Engineer: The target is RNA polymerase subunit sigma-70 from Bacilli, possibly a single domain of it: MPRVSKSTRRMQVRSDLINHLKQNKMTTAYWYDLVEDYMKFWDLKEELQTSIRTKGAMIWVENGNQKFYKKNDAVVELPKISKRMGEILDKLDIAWRVENEGKDEGDDV

The starting design is a 77-residue minibinder: MSKEDEEYAEALVRIVERAEGSPIRLAFVLEAVDLGLFSKEQKRRAIKIAKRVLKRSKIGLFTRIAIKQVLEELESS

Co-folded model of the target and the binder:
């Protein structure tokens, strides 16, 4: 299957989130701001993944007379960024349950 | 693909496998994975886990959306 462009995929991810906010009546600025934060991290995630794809997990570094391989910083940073994205998903899910389901699961624990 | 890149990809698949118990963790682990690094067998392993998690009734709406988006990419690649 041909891969869609990064900009097309970004639009699809954002639109999917926004459409579900609207469908669930989560339409104040607070919810839209959370989606925009998610998309900022999504952009950074894509950049880090591109770095690994193009440069590999190990990068050749030259600094003056120093020449050596080191771990690609993207390998270290990706888990941190994806965790921030997961925290936003969790906030959206908590808010969704409060605004649309009420206390339908009285013993969530 | 270098040996280091293959080891990195397998480590990522194992992280996906360990995340099955937590739908929110699975969602952000799948978002971090460059799906182009996975072999066909590694994609099949990830697809199986994503499908099992999506059957859970307690999964939050936005976590479900995120997992479904990645599952669609896995199945189409």
């Amino acid at each position: 299957m041909p891969r869609v462009s990064k900009s097309t995929r970004r639009m699809q991810v954002r639109s999917d989130l926004i459409n579900h906010l609207k469908q669930n009546k989560m339409t104040t600025a607070y919810w839209y701001d959370l989606v925009e934060d998610y998309m900022k991290f999504w952009d950074l995630k894509e950049e880090l993944q591109t770095s690994i794809r193009t440069k590999g997990a190990m990068i050749w570094v030259e600094n003056g007379n120093q020449k050596f391989y080191k771990k690609n910083d993207a390998v270290v940073e990706l888990p941190k960024i994806s965790k921030r994205m997961g925290e936003i998903l969790d906030k959206l899910d908590i808010a969704w349950r409060v605004e649309n389901e009420g206390k339908d699961e009285g013993d969530d624990v | 693909m270098s040996k280091e890149d293959e080891e990195y990809a397998e480590a990522l698949v194992r992280i996906v496998e360990r995340a099955e118990g937590s739908p929110i963790r699975l969602a952000f682990v799948l978002e971090a994975v460059d799906l182009g690094l996975f072999s066909k067998e590694q994609k099949r392993r990830a697809i199986k886990i994503a499908k099992r998690v999506l059957k859970r009734s307690k999964i939050g709406l936005f976590t479900r959306i995120a997992i479904k988006q990645v599952l669609e990419e896995l199945e189409s690649s």

Where do they meet?

Analyst: All the structures and outcomes here are computed, and none is measured. The site is mostly helical. Binder helix 1 sits by target Ile52, Ala57 and Val75, while helix 2 and the following loop face target Lys45, Gln49, Arg53 and the stretch from Ser82 to Asp90. Binder helix 4 runs from target Arg9 past His20 to Asp93 and Trp96.

Engineer: What does G36D do?

Analyst: It scores above the start and becomes the current lead. Binder Gly36, in a loop, has no stable contact with the target. Aspartate lies against target Arg53 and forms salt bridges with it and Arg3, so a negative charge probably suits this basic patch. Binder Asp34 gives up its packing against target Gln49.

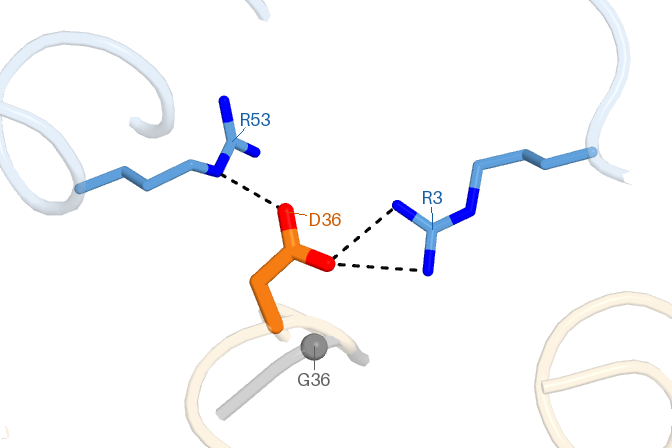
G36D beside target Arg3 and Arg53, with the old side chain gray, the new one orange and target residues blue. Only one of the repeated predictions is pictured each time, with dashes for its possible hydrogen bonds; the text goes by what most predictions agree on, which may be fewer bonds.

Engineer: With Asp36 carried forward, what about F28L+E31W?

Analyst: Computed binding goes down. Both sit in binder helix 2. Leu28 keeps phenylalanine's contacts with target Ser82, Lys83 and Gly86. Trp31 rests against target Trp42 and Lys45, but loses glutamate's salt bridge to Lys45 and its contact with Met85. The missing charge is a plausible cause, though the pair does not isolate it.

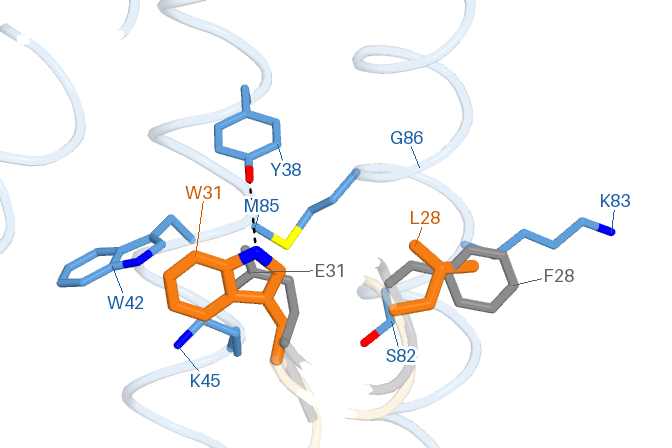
F28L+E31W with target Tyr38, Trp42, Lys45, Ser82, Lys83, Met85 and Gly86.

Engineer: How does I59V+E72M fare?

Analyst: It scores about level with the current lead and is not kept. Either side chain at binder loop position 59 only grazes target Arg97. In helix 4, Met72 loses a marginal contact with target Arg9, while binder Glu73 switches its salt bridge from target Arg9 to Arg3, perhaps an even trade.

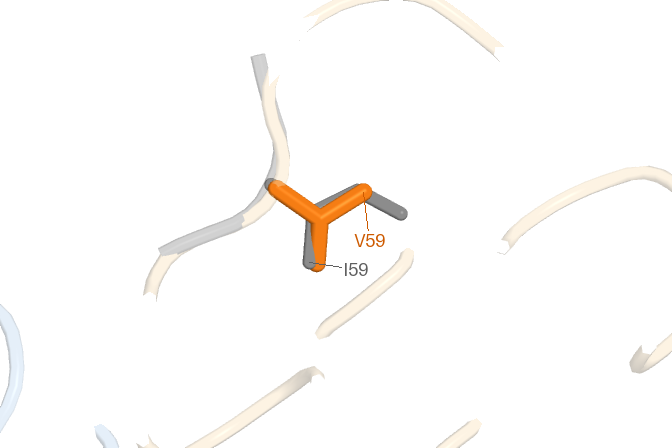
I59V, with no target residue near enough to draw.

Engineer: And Q69D?

Analyst: That variant scores below the current lead. Gln69, in binder helix 4, touches target Val13 and hydrogen bonds to Asp16. Aspartate loses both interactions and puts its negative charge close to Asp16, which suggests repulsion.

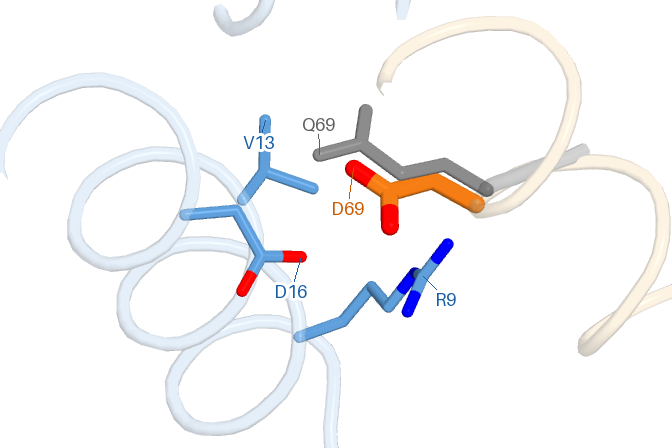
Q69D with target Arg9, Val13 and Asp16.

Engineer: What happens with R14E?

Analyst: Computed binding is essentially unchanged, and the current lead stays. Neither residue at this position in binder helix 1 holds a contact with the target, which probably explains why reversing the charge matters so little.

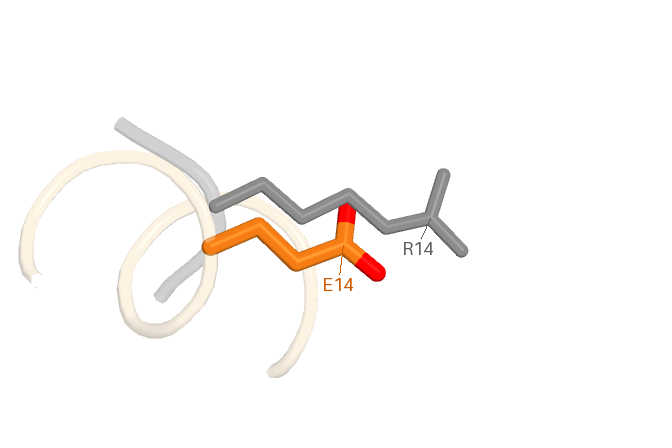
R14E, with no target residue within drawing range.

Engineer: What about Q69W?

Analyst: It roughly ties with the current lead, so glutamine stays. Tryptophan preserves the hydrogen bond to target Asp16 and extends the packing from Val13 to Asp16, Leu17 and Tyr38. The contacts do not explain why this broader surface brings no gain.

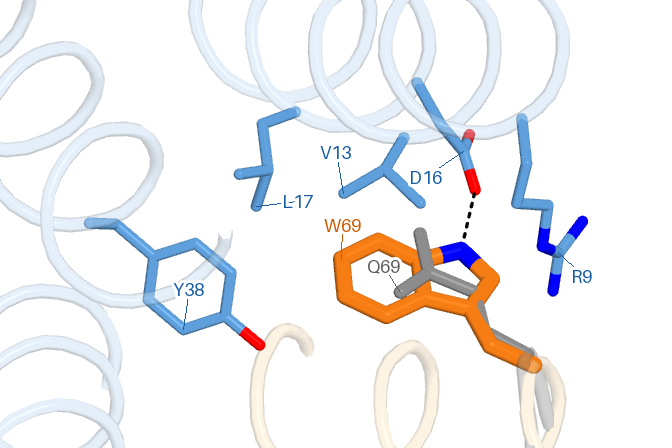
Q69W with target Arg9, Val13, Asp16, Leu17 and Tyr38.

Engineer: How does D36E compare?

Analyst: It scores about the same, and Asp36 remains. The longer acid still pairs with target Arg3 and lies against Arg53, although the salt bridge to Arg53 goes. This binder loop seems to accept either acid.

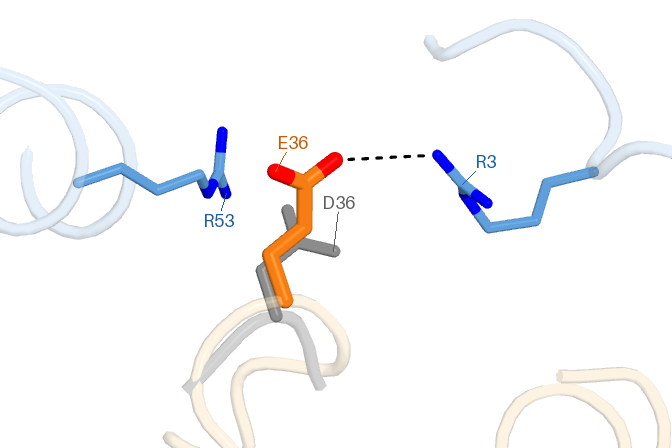
D36E with target Arg3 and Arg53.

Engineer: What comes of A27V+F28L?

Analyst: Predicted binding goes down. In binder helix 2, Val27 only skims target Leu89, as alanine does, and Leu28 keeps target Ser82 but loses Lys83 and Gly86. The salt bridges from binder Glu31 to target Lys45 and from binder Asp36 to target Arg53 also disappear. The helix may sit differently, but neither mutation can be singled out.

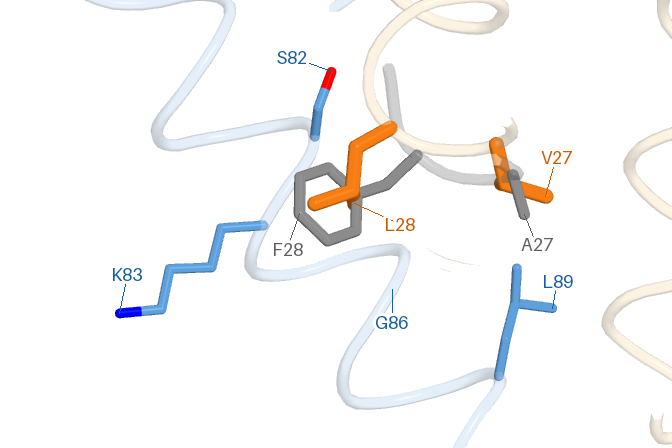
A27V+F28L with target Ser82, Lys83, Gly86 and Leu89.

Engineer: And F62W?

Analyst: It scores far below the current lead. Phe62, in binder helix 4, nestles among target Leu17, His20, Leu21, Met26, Leu92, Asp93 and Trp96. Tryptophan retains most of those neighbors but loses Trp96, and binder Leu61 comes away from target His20. The larger ring probably fits this mostly hydrophobic pocket poorly, even though it is also aromatic.

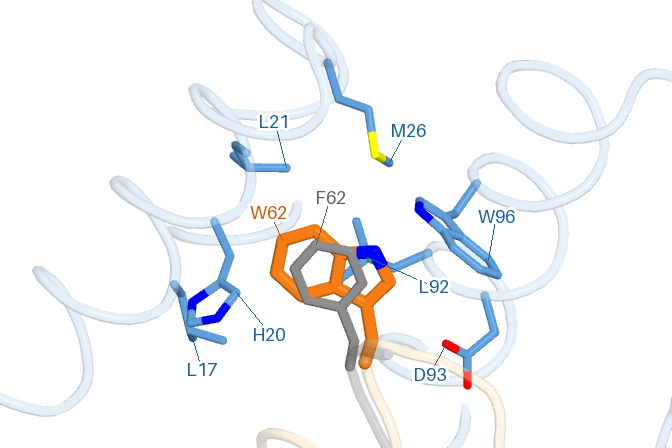
F62W with target Leu17, His20, Leu21, Met26, Leu92, Asp93 and Trp96.

Engineer: What does V33Q+T63H do?

Analyst: Computed binding goes down sharply. Binder loop position 33 loses its backbone hydrogen bond with target Gln49. In helix 4, His63 reaches target Gly86, Leu89 and Asp90, but gives up threonine's side-chain hydrogen bond to Asp93. The new contacts apparently fail to replace the old bonds, and either mutation could be responsible.

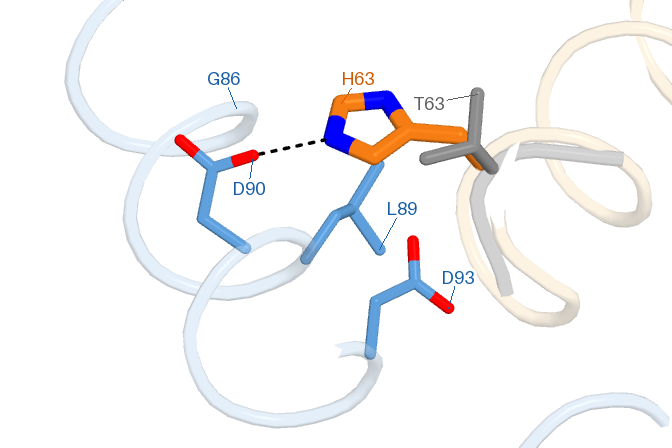
T63H with target Gly86, Leu89, Asp90 and Asp93.

Engineer: How about Y8Q?

Analyst: This variant scores far below the current lead. Tyr8, in binder helix 1, lies across target Ile52, Ala57 and Val75, whereas glutamine hardly reaches Val75. A smaller, polar side chain likely leaves this nonpolar patch poorly covered.

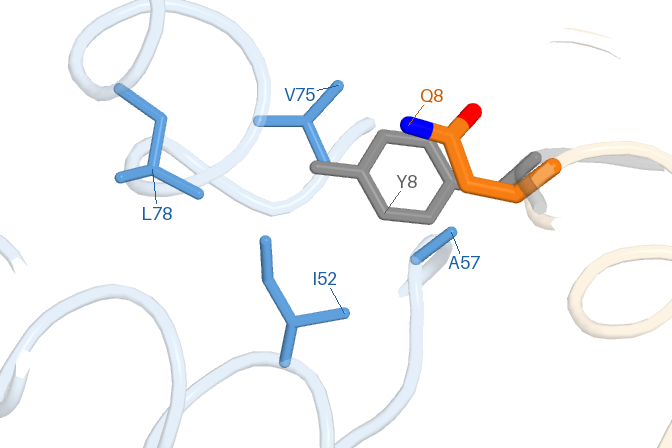
Y8Q with target Ile52, Ala57, Val75 and Leu78.

Engineer: Where does K58Y land?

Analyst: It scores below the current lead. Lys58, in a binder loop, only brushes target Arg97, Gly106 and Asp107. Tyrosine settles against target Trp96 and Arg97, but binder Ile24 loses target Gly86 and Leu89. The local gain may come at the expense of fit elsewhere.

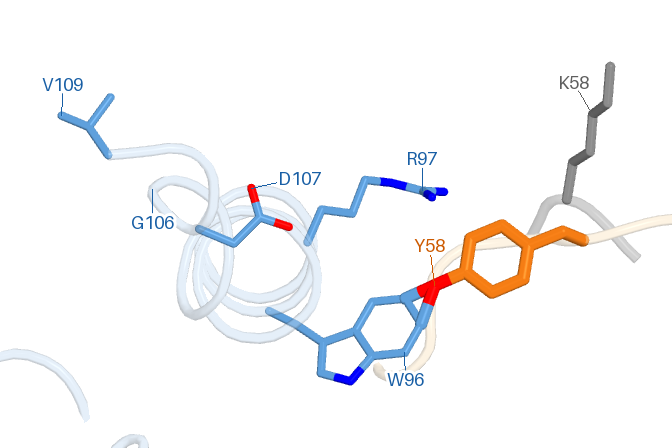
K58Y with target Trp96, Arg97, Gly106, Asp107 and Val109.

Engineer: What about Y8D+I24M?

Analyst: Predicted binding goes down by a large margin. Binder Asp8 loses tyrosine's packing, and nearby Glu4 and Asp5 lose their hold on target Met58 and Ala57. In helix 2, Met24 keeps target Asp90 but not Gly86 or Leu89. Given Y8Q, losing the ring probably matters, although I24M may contribute.

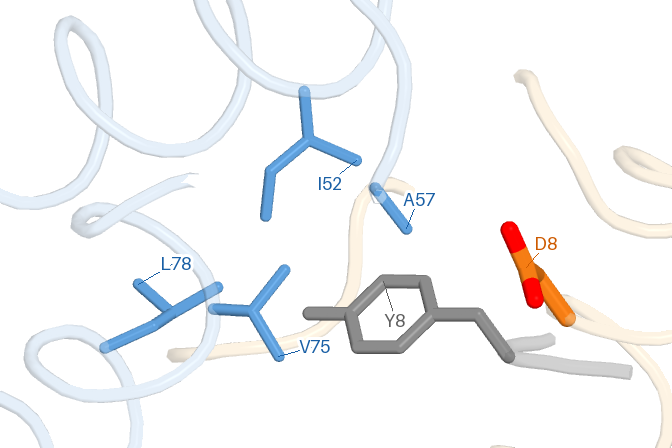
Y8D with target Ile52, Ala57, Val75 and Leu78.

Engineer: And S77Y?

Analyst: Computed binding holds about steady, so the mutation is not kept. Serine at the binder's C terminus has no lasting target contact, while tyrosine meets target Pro2 and Arg3. Chain ends are often mobile, which may make such packing worth little.

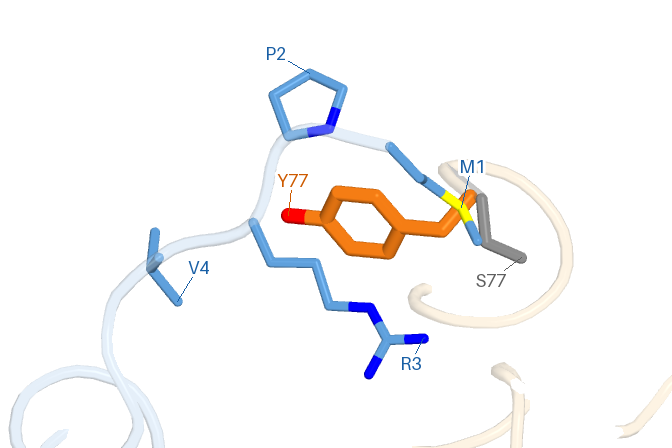
S77Y with target Met1, Pro2, Arg3 and Val4.

Engineer: How does A32W fare?

Analyst: It scores below the current lead. Ala32, in binder helix 2, touches target Leu78 and has a backbone hydrogen bond with Gln49. Tryptophan adds packing with target Pro79 and Ser82 and a hydrogen bond to Ser82, but loses the bond to Gln49. Its bulk may keep the helix from seating closely.

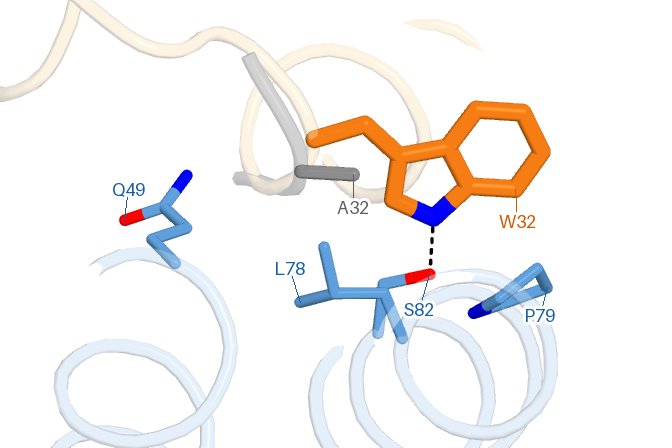
A32W with target Gln49, Leu78, Pro79 and Ser82.

Engineer: What happens with F28A+Q69H?

Analyst: Computed binding goes up, and this variant becomes the current lead. Binder Ala28 keeps only its packing against target Ser82. Binder His69 hydrogen bonds to target Arg9 and Asp16, and widens glutamine's packing on Val13 to include Gln12 and Asp16. Nearby, binder Ile65 gains target Asp16 and Leu17, and binder Lys68 forms a salt bridge with Asp16. Helix 4 seems to fit more closely, but the credit belongs to the pair.

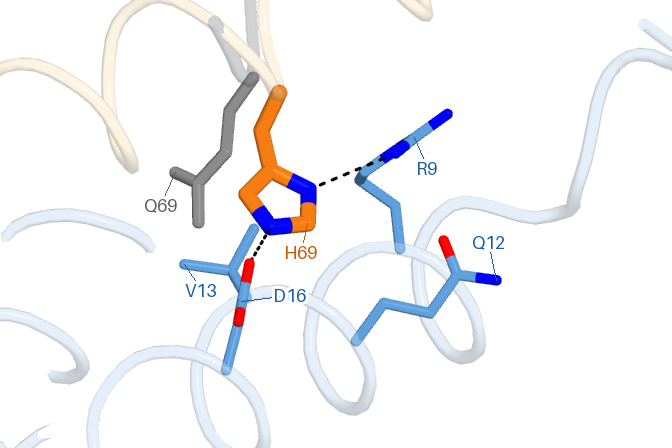
Q69H with target Arg9, Gln12, Val13 and Asp16.

Engineer: On that background, what does Y8L+E31F do?

Analyst: It scores far below the current lead. Binder Leu8 keeps target Ala57 and Val75 but misses Ile52. Binder Phe31 lies among target Tyr38, Trp42, Lys45 and Met85, without glutamate's hydrogen bond to Tyr38 or salt bridge to Lys45. Both losses resemble those of earlier variants, and their shares cannot be separated.

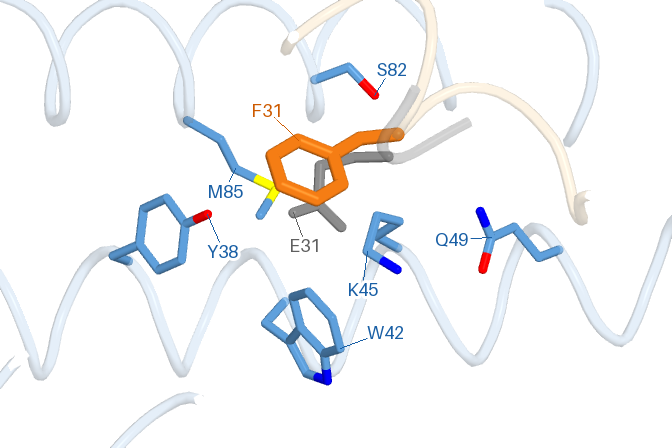
E31F with target Tyr38, Trp42, Lys45, Gln49, Ser82 and Met85.

Engineer: And D5E+F62M?

Analyst: Predicted binding goes down steeply. In binder helix 1, Glu5 loses aspartate's hydrogen bond to the backbone of target Ala57. Binder Met62 stays in its pocket but no longer meets target Met26 or Trp96. A flexible chain may fill that space less well than a ring, though either mutation could drive the drop.

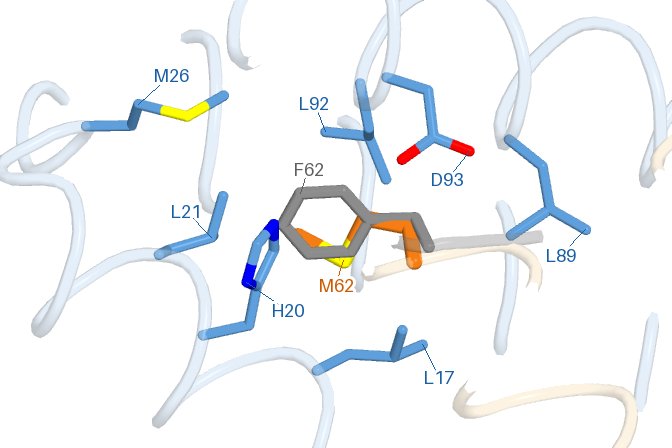
F62M with target Leu17, His20, Leu21, Met26, Leu89, Leu92 and Asp93.

Engineer: Which design comes out best overall?

Analyst: The one carrying F28A+G36D+Q69H. It scores far above the start, and its interface is predicted with confidence: MSKEDEEYAEALVRIVERAEGSPIRLAAVLEAVDLDLFSKEQKRRAIKIAKRVLKRSKIGLFTRIAIKHVLEELESS

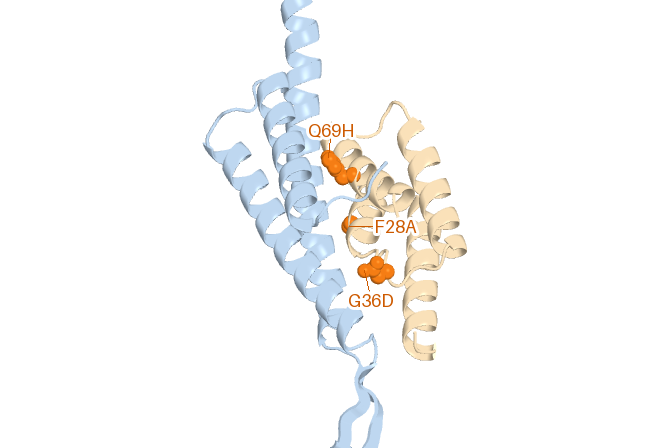
The final complex, with the target pale blue, the binder pale orange and the side chains changed by F28A+G36D+Q69H as orange spheres.

Engineer: What does this target want from a binder?

Analyst: The predictions favor aromatic anchors of a particular shape: binder Tyr8 over target Ile52, Ala57 and Val75, and binder Phe62 in the pocket lined by target Leu17, Met26 and Trp96. They also favor an acid at binder position 36, facing target Arg3 and Arg53, and a small residue at 32. Binder position 69 appears to suit a hydrogen-bond donor for target Asp16, with His69 alongside Ala28 scoring best.

Paired mutations give less direct support for keeping binder Asp5, Glu31 and Thr63, which bond to target Ala57, Lys45 and Asp93 respectively, and binder Val33 by target Gln49.

The predictions argue against an acid beside target Asp16, tryptophan at binder positions 32 or 62, tyrosine at 58, and removing the ring at 8. Extra packing alone is a poor guide, since larger side chains here often touch more of the target without raising computed binding.